Antibody Fv variants against a GYD domain-containing protein

The target is a GYD domain-containing protein, represented by this sequence: MSTQHTYRVIVRGTFDGLSPESRERLLAEVDAHGLTAMQFTTEGSLAYDRTLKHFSYRLVVVSDAADGEEMAAALAEDRVETALAGLGHGHGPLKSTVTDMDTMKINRRR

Its site combines a helical stretch, a neighbouring strand and the N-terminus. The binder is an antibody Fv, starting from: VH: QVQLQESGPGLVKPSQTLSLTCSFSGFSLSEYRRAVGWIRQPSGKGLEWLAHIDYDGDTNYNPSLKSRLTISKDTSKNQVSLKITSVTAADTAVYFCAHIRLYTGRFRYWGQGTLVTVSS VL: DIQMTQSTSSLSASVGDRVTITCRASQSIGSHLNWYQQKPGKAVKLLIYYANFLFSGVPSRFSGSGSGTDYTLTISSLQQEDFATYFCQQAYSTPFTFGQGTKLEIK

Co-folded model of the target and the binder:
């Protein structure tokens, strides 16, 4: 029987090959994608600034603990790629940072 | 927008080699964790995965068919090709190519398929 | 090889019904289960991946559940456009294998 863990995943990348239409849309929405978009959601919370260079998505992924953090990263990255493709925004390679919320050591004042 | 299109000969004689080409757009096979593969479906029957080739060039074949299959890619042309040697009537099917996401092994986007008939 | 069994080959239902399609693996596949929709003459569409993740653009009336060997696809309120054949597929190990399909017929 699988045990589900909750992961917080930050997926980072760069915009690439943006059309003029994509740039216009991103700039029109940029105020909604600043600090207020730093929360973790199941759909993914997109953050970027007016430079239109770097972006981050913050996602909640629930997946089988036996598949580990690598699977959580892959699931999150796929959701991001699908979301950006649906909006018509080109991007470069993705990188992920994963936190397992069921095994995270909170006392480490790091 | 991701699109894939199969092309093939339509009709192939027994014992010959079947050659299929998948042309795609909306992604590049040089992109991390991408793969393209082939699935076939005989009339009125289920789906059978045949092979796929990964972004880094690794190939994976269905063991039941591996001696007859060769998959290759041309990344600059956004094309993947499959060859099946020594065909018989059992190879008559609709052949699909599909975009595969590694790790979850899911076929995210499919072509419409191309019918190949093996007949004398 | 891991065999995928869909015990129901054909299912009839009416618009608005709740429909459940089942899939069983010959061994545990640890949530590595995908669902597809096939209509005649059309490209196959991914619906659900990793047992219960809804693929982008798929209506929310579709959902997946299950773990281990037993998996289900649910359509909460059947629509006319849902007439199709539905396949499960395991991605636990190669060769990737599919169930034989469940044809959903609308009365």

Target residues Asp67 to Thr82 form the helical part, and Val61 to Asp64 the strand. Numbering runs sequentially along each chain. Binder residues are labelled heavy or light, and unlabelled residues are the target's. None of these binders has been made or assayed; all structures and outcomes are computed. Each round modifies the running best, initially the starting design.

Round 1 is heavy Arg101Tyr + light Gly30Tyr + light Tyr50Leu. The arginine forms salt bridges with Asp78 and Glu81, and the glycine grazes Asp64 and Asp67. The tyrosine lies against Ser63, Asp67, Met71 and Leu75, hydrogen bonding to Asp67 and the Asp64 backbone. As a result of these replacements, much predicted affinity is lost. No reliable pose emerges, plausibly because both salt bridges and the tyrosine's hydrogen bonds are removed.

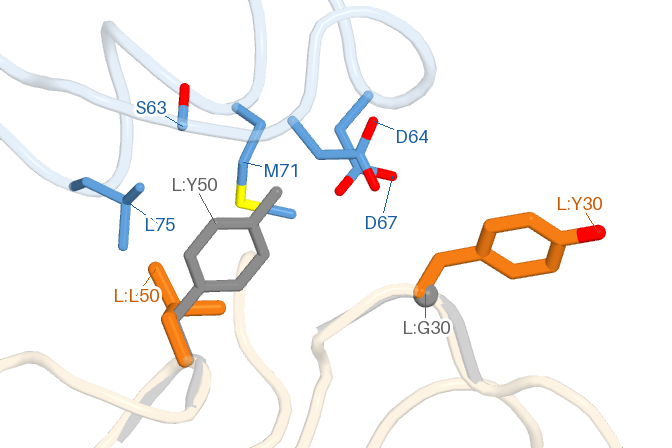
Light Tyr50Leu + light Gly30Tyr overlaid on the earlier pose near Asp64, Asp67 and Met71, with old side chains gray, new ones orange and target residues blue. Throughout, dashed lines are the polar contacts of just the one model drawn; the text follows the consensus of the predictions, so the two can differ.

Round 2, heavy Arg101Gly + heavy Arg106Leu, replaces two arginines that pair with Asp78, the first also with Glu81. Predicted binding is lower, and the pose is uncertain. Losing two positive charges beside these carboxylates is a likely cause.

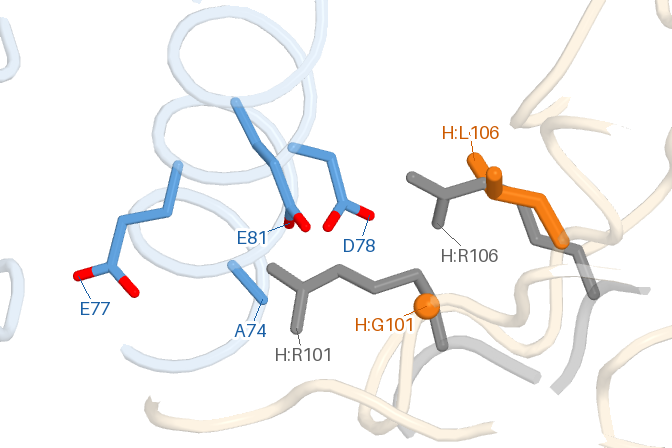
Heavy Arg101Gly + heavy Arg106Leu near Glu77, Asp78 and Glu81.

Round 3 is heavy Thr104Phe + light Phe55His. The threonine brushes Met71 and Leu75, and the phenylalanine brushes Thr82. With this pair, the binder likely ranks below the running best. It has no dependable pose, and such faint original contacts do not explain the decline.

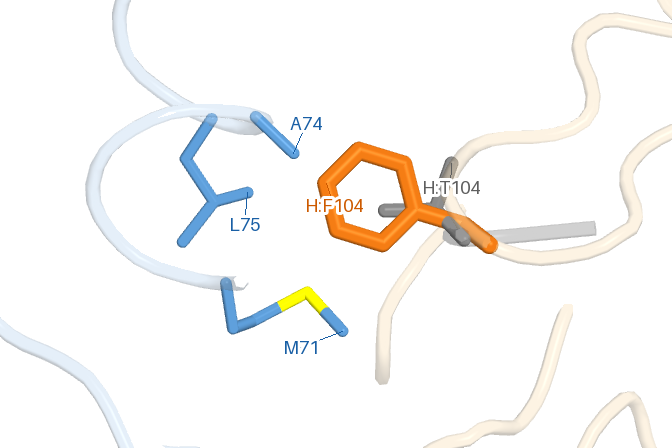
Heavy Thr104Phe beside Met71, Ala74 and Leu75.

Round 4 changes the binder by heavy Arg34Glu + light His32Tyr. The arginine pairs with Glu81, while the histidine rests on Asp67 and hydrogen bonds to it. What follows for predicted binding is severe impairment, with no settled pose. Tyrosine may be too bulky beside Asp67, though its effect cannot be separated from the charge reversal.

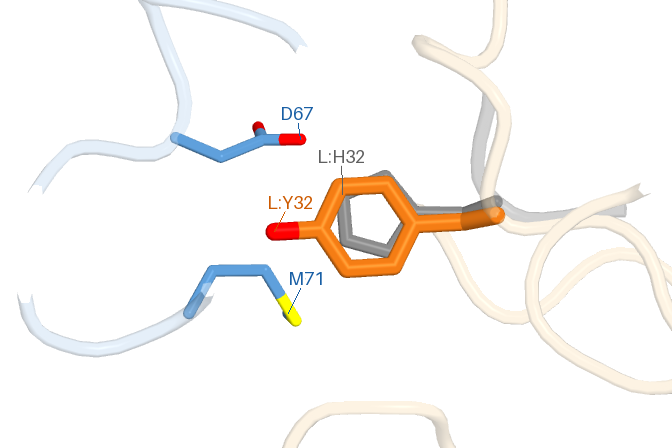
Light His32Tyr beside Asp67 and Met71.

Round 5, heavy Arg33Tyr + light His32Lys, replaces an arginine paired with Glu77 and the same histidine at Asp67. Computationally, this variant binds unfavorably compared with the running best. Its placement is unresolved. Tyrosine cannot keep the salt bridge, and lysine may have the wrong reach for the histidine's hydrogen bond.

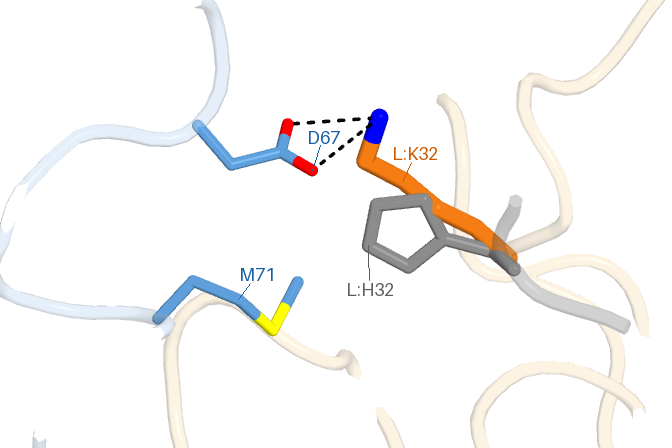
Light His32Lys beside Asp67 and Met71.

Round 6 is heavy Val36Ile + light Gly30Ser. The valine has no persistent target contact, and the glycine only skims Asp64 and Asp67. As a result of the pair, predicted affinity is lost. The pose is uncertain, and the contacts offer no clear explanation.

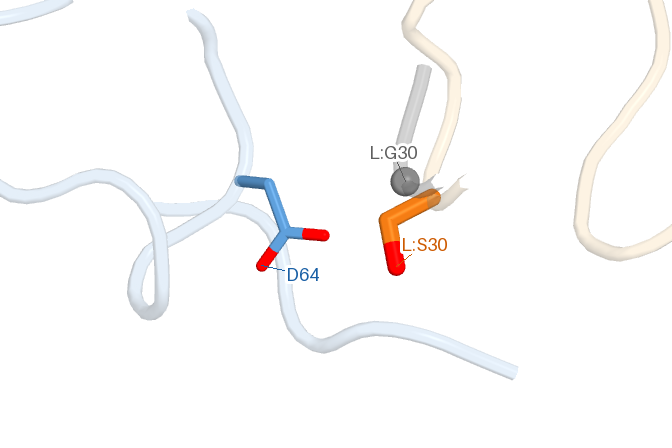
Light Gly30Ser next to Asp64.

Round 7, light Tyr50Asp + light Phe53Leu, replaces the tyrosine spanning strand and helix and a phenylalanine lying on Leu75 and Arg79. For this pair, predicted binding is far lower, without a reliable pose. Two rings covering Leu75 are gone, and the aspartate may be repelled by Asp64 and Asp67.

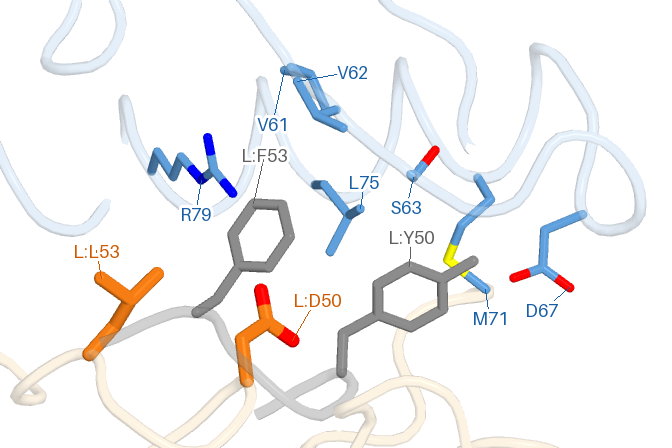
Light Tyr50Asp + light Phe53Leu near Asp67, Met71, Leu75 and Arg79.

Round 8 is heavy Gly105Tyr + heavy Arg106Tyr + light Ser31Leu. The glycine has no stable contact, the arginine pairs with Asp78, and the serine just reaches Ser2. With these replacements, the binder likely ranks above the running best, and all three carry forward.

Light Leu31 now sits against Gln4 and Asp64, heavy Tyr106 hydrogen bonds to Asp78, and heavy Tyr105 makes no lasting contact. Heavy Arg33 gains a salt bridge to Asp78 and meets Ala74 through packing and a backbone hydrogen bond, while heavy Tyr103 leaves Glu70. Added strand packing and a substitute partner for Asp78 may outweigh the losses, but no single replacement can be credited.

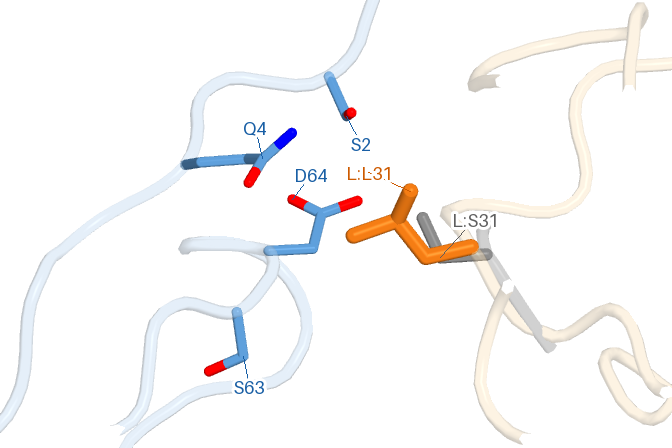
Light Ser31Leu among Ser2, Gln4, Ser63 and Asp64.

Round 9 changes the binder by heavy Arg34Asn + heavy Thr104Leu + light Tyr50Arg. The arginine pairs with Glu81, the threonine contacts Leu75, and the tyrosine covers Ser63, Met71 and Leu75 while bonding to Asp64 and Asp67. What follows is a large predicted impairment and an unresolved pose. Even near acidic residues, arginine probably cannot reproduce the ring's fit.

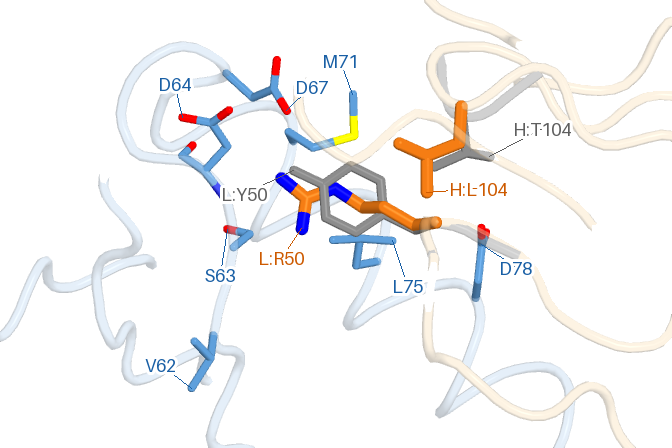
Light Tyr50Arg + heavy Thr104Leu overlaid on the earlier pose near Asp67, Met71 and Leu75.

Round 10, heavy Tyr103Phe + light Tyr50Lys, replaces one tyrosine that grazes Met71 and another that bridges strand and helix. Computationally, this variant binds very unfavorably compared with the running best and cannot be placed reliably. Loss of light Tyr50 is the likelier cause, since every variant lacking it falls sharply, though always alongside other replacements.

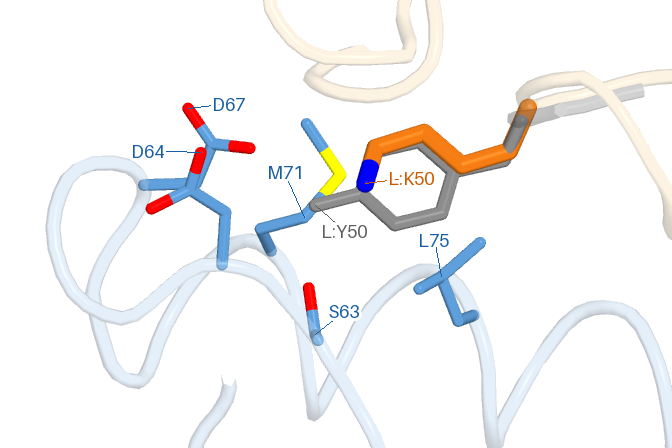
Light Tyr50Lys near Ser63, Asp64, Asp67, Met71 and Leu75.

Round 11 is heavy Arg34Glu + heavy Tyr103Pro. The arginine pairs with Glu81, and the tyrosine lightly touches Met71. As a result of these replacements, predicted affinity is gained, and both join the running best.

Heavy Pro103 nestles against Met71 and Ala74, while heavy Glu34 has no persistent contact. Light Leu31 adds Ser63, and heavy Arg33 loses its backbone hydrogen bond. Compact, nonpolar proline may suit this patch of helix. Heavy Arg34Glu also appears in round 4, which casts suspicion on light His32Tyr there, although the backgrounds differ.

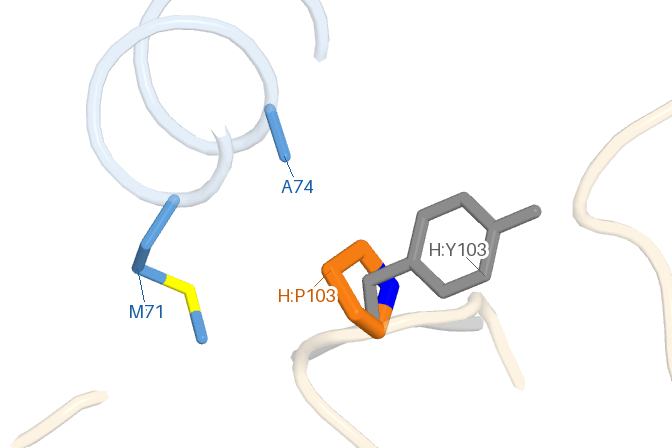
Heavy Tyr103Pro beside Met71 and Ala74.

Round 12, heavy Tyr106Leu + light Ser56Thr, replaces a tyrosine hydrogen bonded to Asp78 and a serine resting on Thr82. For this pair, predicted binding is lower. The leucine scarcely reaches Asp78, while the threonine keeps the Thr82 contact and adds a hydrogen bond. A bulky hydrophobic group near a carboxylate may be costly, but the contacts do not settle the cause.

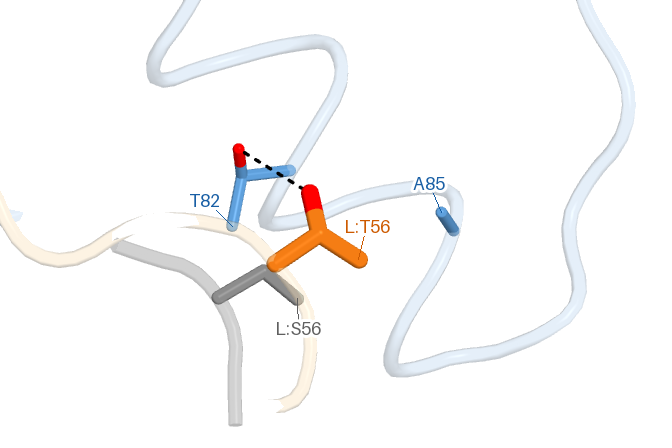
Light Ser56Thr near Thr82 and Ala85.

Round 13 is light Gly30Tyr + light Phe53Tyr. The glycine skims Asp64 and Asp67, and the phenylalanine covers Leu75 and Arg79. With these replacements, the binder likely ranks alongside the running best, so neither is kept. Light Tyr30 meets Asp64 as light Leu31 loses it, and light Tyr53 retains only Leu75. Contacts appear to be traded without net benefit.

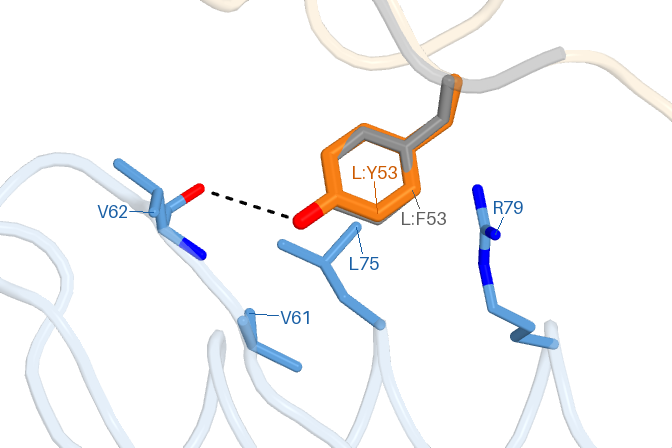
Light Phe53Tyr near Val61, Val62, Leu75 and Arg79.

Round 14 changes the binder by heavy Arg33Trp + heavy Pro103Phe + heavy Thr104Tyr. The arginine lies on Ala74 and pairs with Asp78, the proline contacts Met71 and Ala74, and the threonine contacts Met71. What follows for modelled binding is severe impairment, with no trustworthy pose. Three large rings probably crowd the helix, and the salt bridge is forfeited.

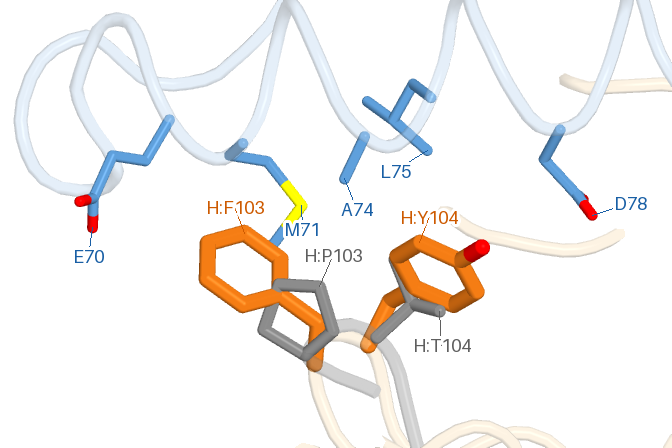
Heavy Pro103Phe + heavy Thr104Tyr near Met71, Ala74, Leu75 and Asp78.

Round 15 is heavy Tyr106Ala + light His32Asn. The tyrosine hydrogen bonds to Asp78, and the histidine both touches and hydrogen bonds to Asp67. Computationally, this variant binds favorably compared with the running best and takes its place.

Light Asn32 keeps the Asp67 hydrogen bond, heavy Ala106 has no stable contact, and heavy Thr104 no longer rests on Met71. The contacts alone do not explain the gain. Smaller side chains may let the loops settle with less strain.

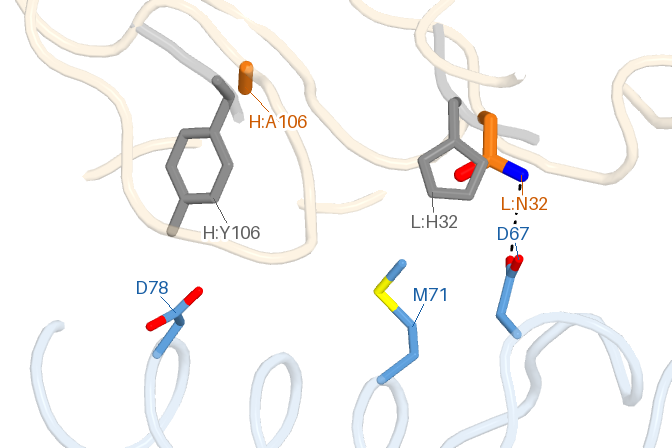
Light His32Asn + heavy Tyr106Ala near Asp67, Met71 and Asp78.

Round 16 is heavy Arg33Lys + light Leu31Asp + light Phe53Tyr. The arginine engages Ala74 and Asp78, the leucine Gln4 and Ser63, and the phenylalanine Leu75 and Arg79. As a result of these replacements, much predicted affinity is lost.

Heavy Lys33 pairs with Glu70 instead, while heavy Arg108 picks up Asp78. Light Tyr53 keeps the ring's contacts and hydrogen bonds to the Val62 backbone. Light Asp31 sits close to Asp64, so repulsion and lost leucine packing are plausible causes, perhaps along with the shifted salt bridge.

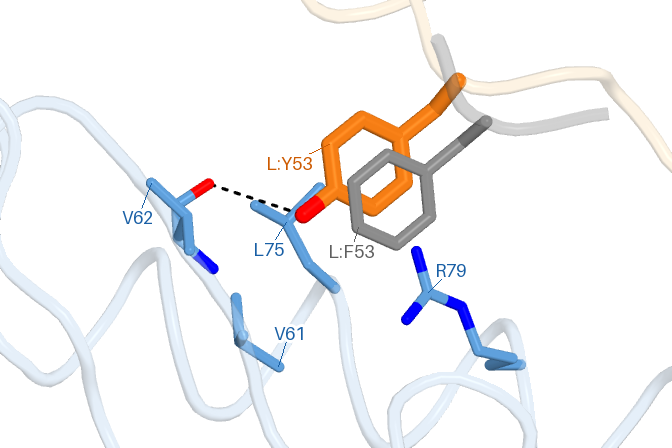
Light Phe53Tyr with Val61, Val62, Leu75 and Arg79.

The overall best is the round 15 design, which has a confidently modelled interface and is predicted to bind far better than the start. It carries heavy Arg34Glu + Tyr103Pro + Gly105Tyr + Arg106Ala and light Ser31Leu + His32Asn.

Its sequence is: VH: QVQLQESGPGLVKPSQTLSLTCSFSGFSLSEYREAVGWIRQPSGKGLEWLAHIDYDGDTNYNPSLKSRLTISKDTSKNQVSLKITSVTAADTAVYFCAHIRLPTYAFRYWGQGTLVTVSS VL: DIQMTQSTSSLSASVGDRVTITCRASQSIGLNLNWYQQKPGKAVKLLIYYANFLFSGVPSRFSGSGSGTDYTLTISSLQQEDFATYFCQQAYSTPFTFGQGTKLEIK

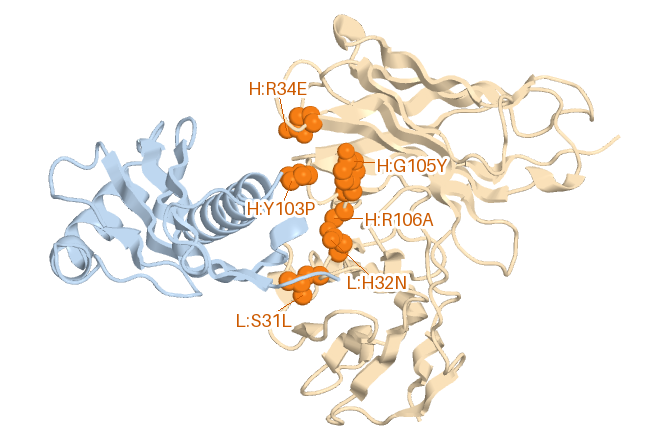
The whole final complex, with the target pale blue, the binder pale orange and side chains that differ from the start as orange spheres.

Against this target, the predictions favor an aromatic centre flanked by well-placed polar contacts. Light Tyr50 spans strand and helix, joining light Tyr49 and light Phe53 around Leu75. Nearby, they favor a hydrophobic residue at light 31 against Gln4 and Ser63, a compact hydrogen bond donor at light 32 for Asp67, and serine at light 56 against Thr82. On the heavy chain, they favor arginines at 33 and 101 for Asp78 and Glu81, proline at 103 against Met71 and Ala74, and alanine at 106. Placement of charge seems to matter more than its amount, since the best design does without arginine at heavy 34 and 106.

The predictions argue against replacing light Tyr50, putting an acid at light 31, using tyrosine or lysine at light 32, enlarging heavy Thr104, or giving up heavy Arg33 or heavy Arg101. Each of these preferences is inferred from replacements made in combination.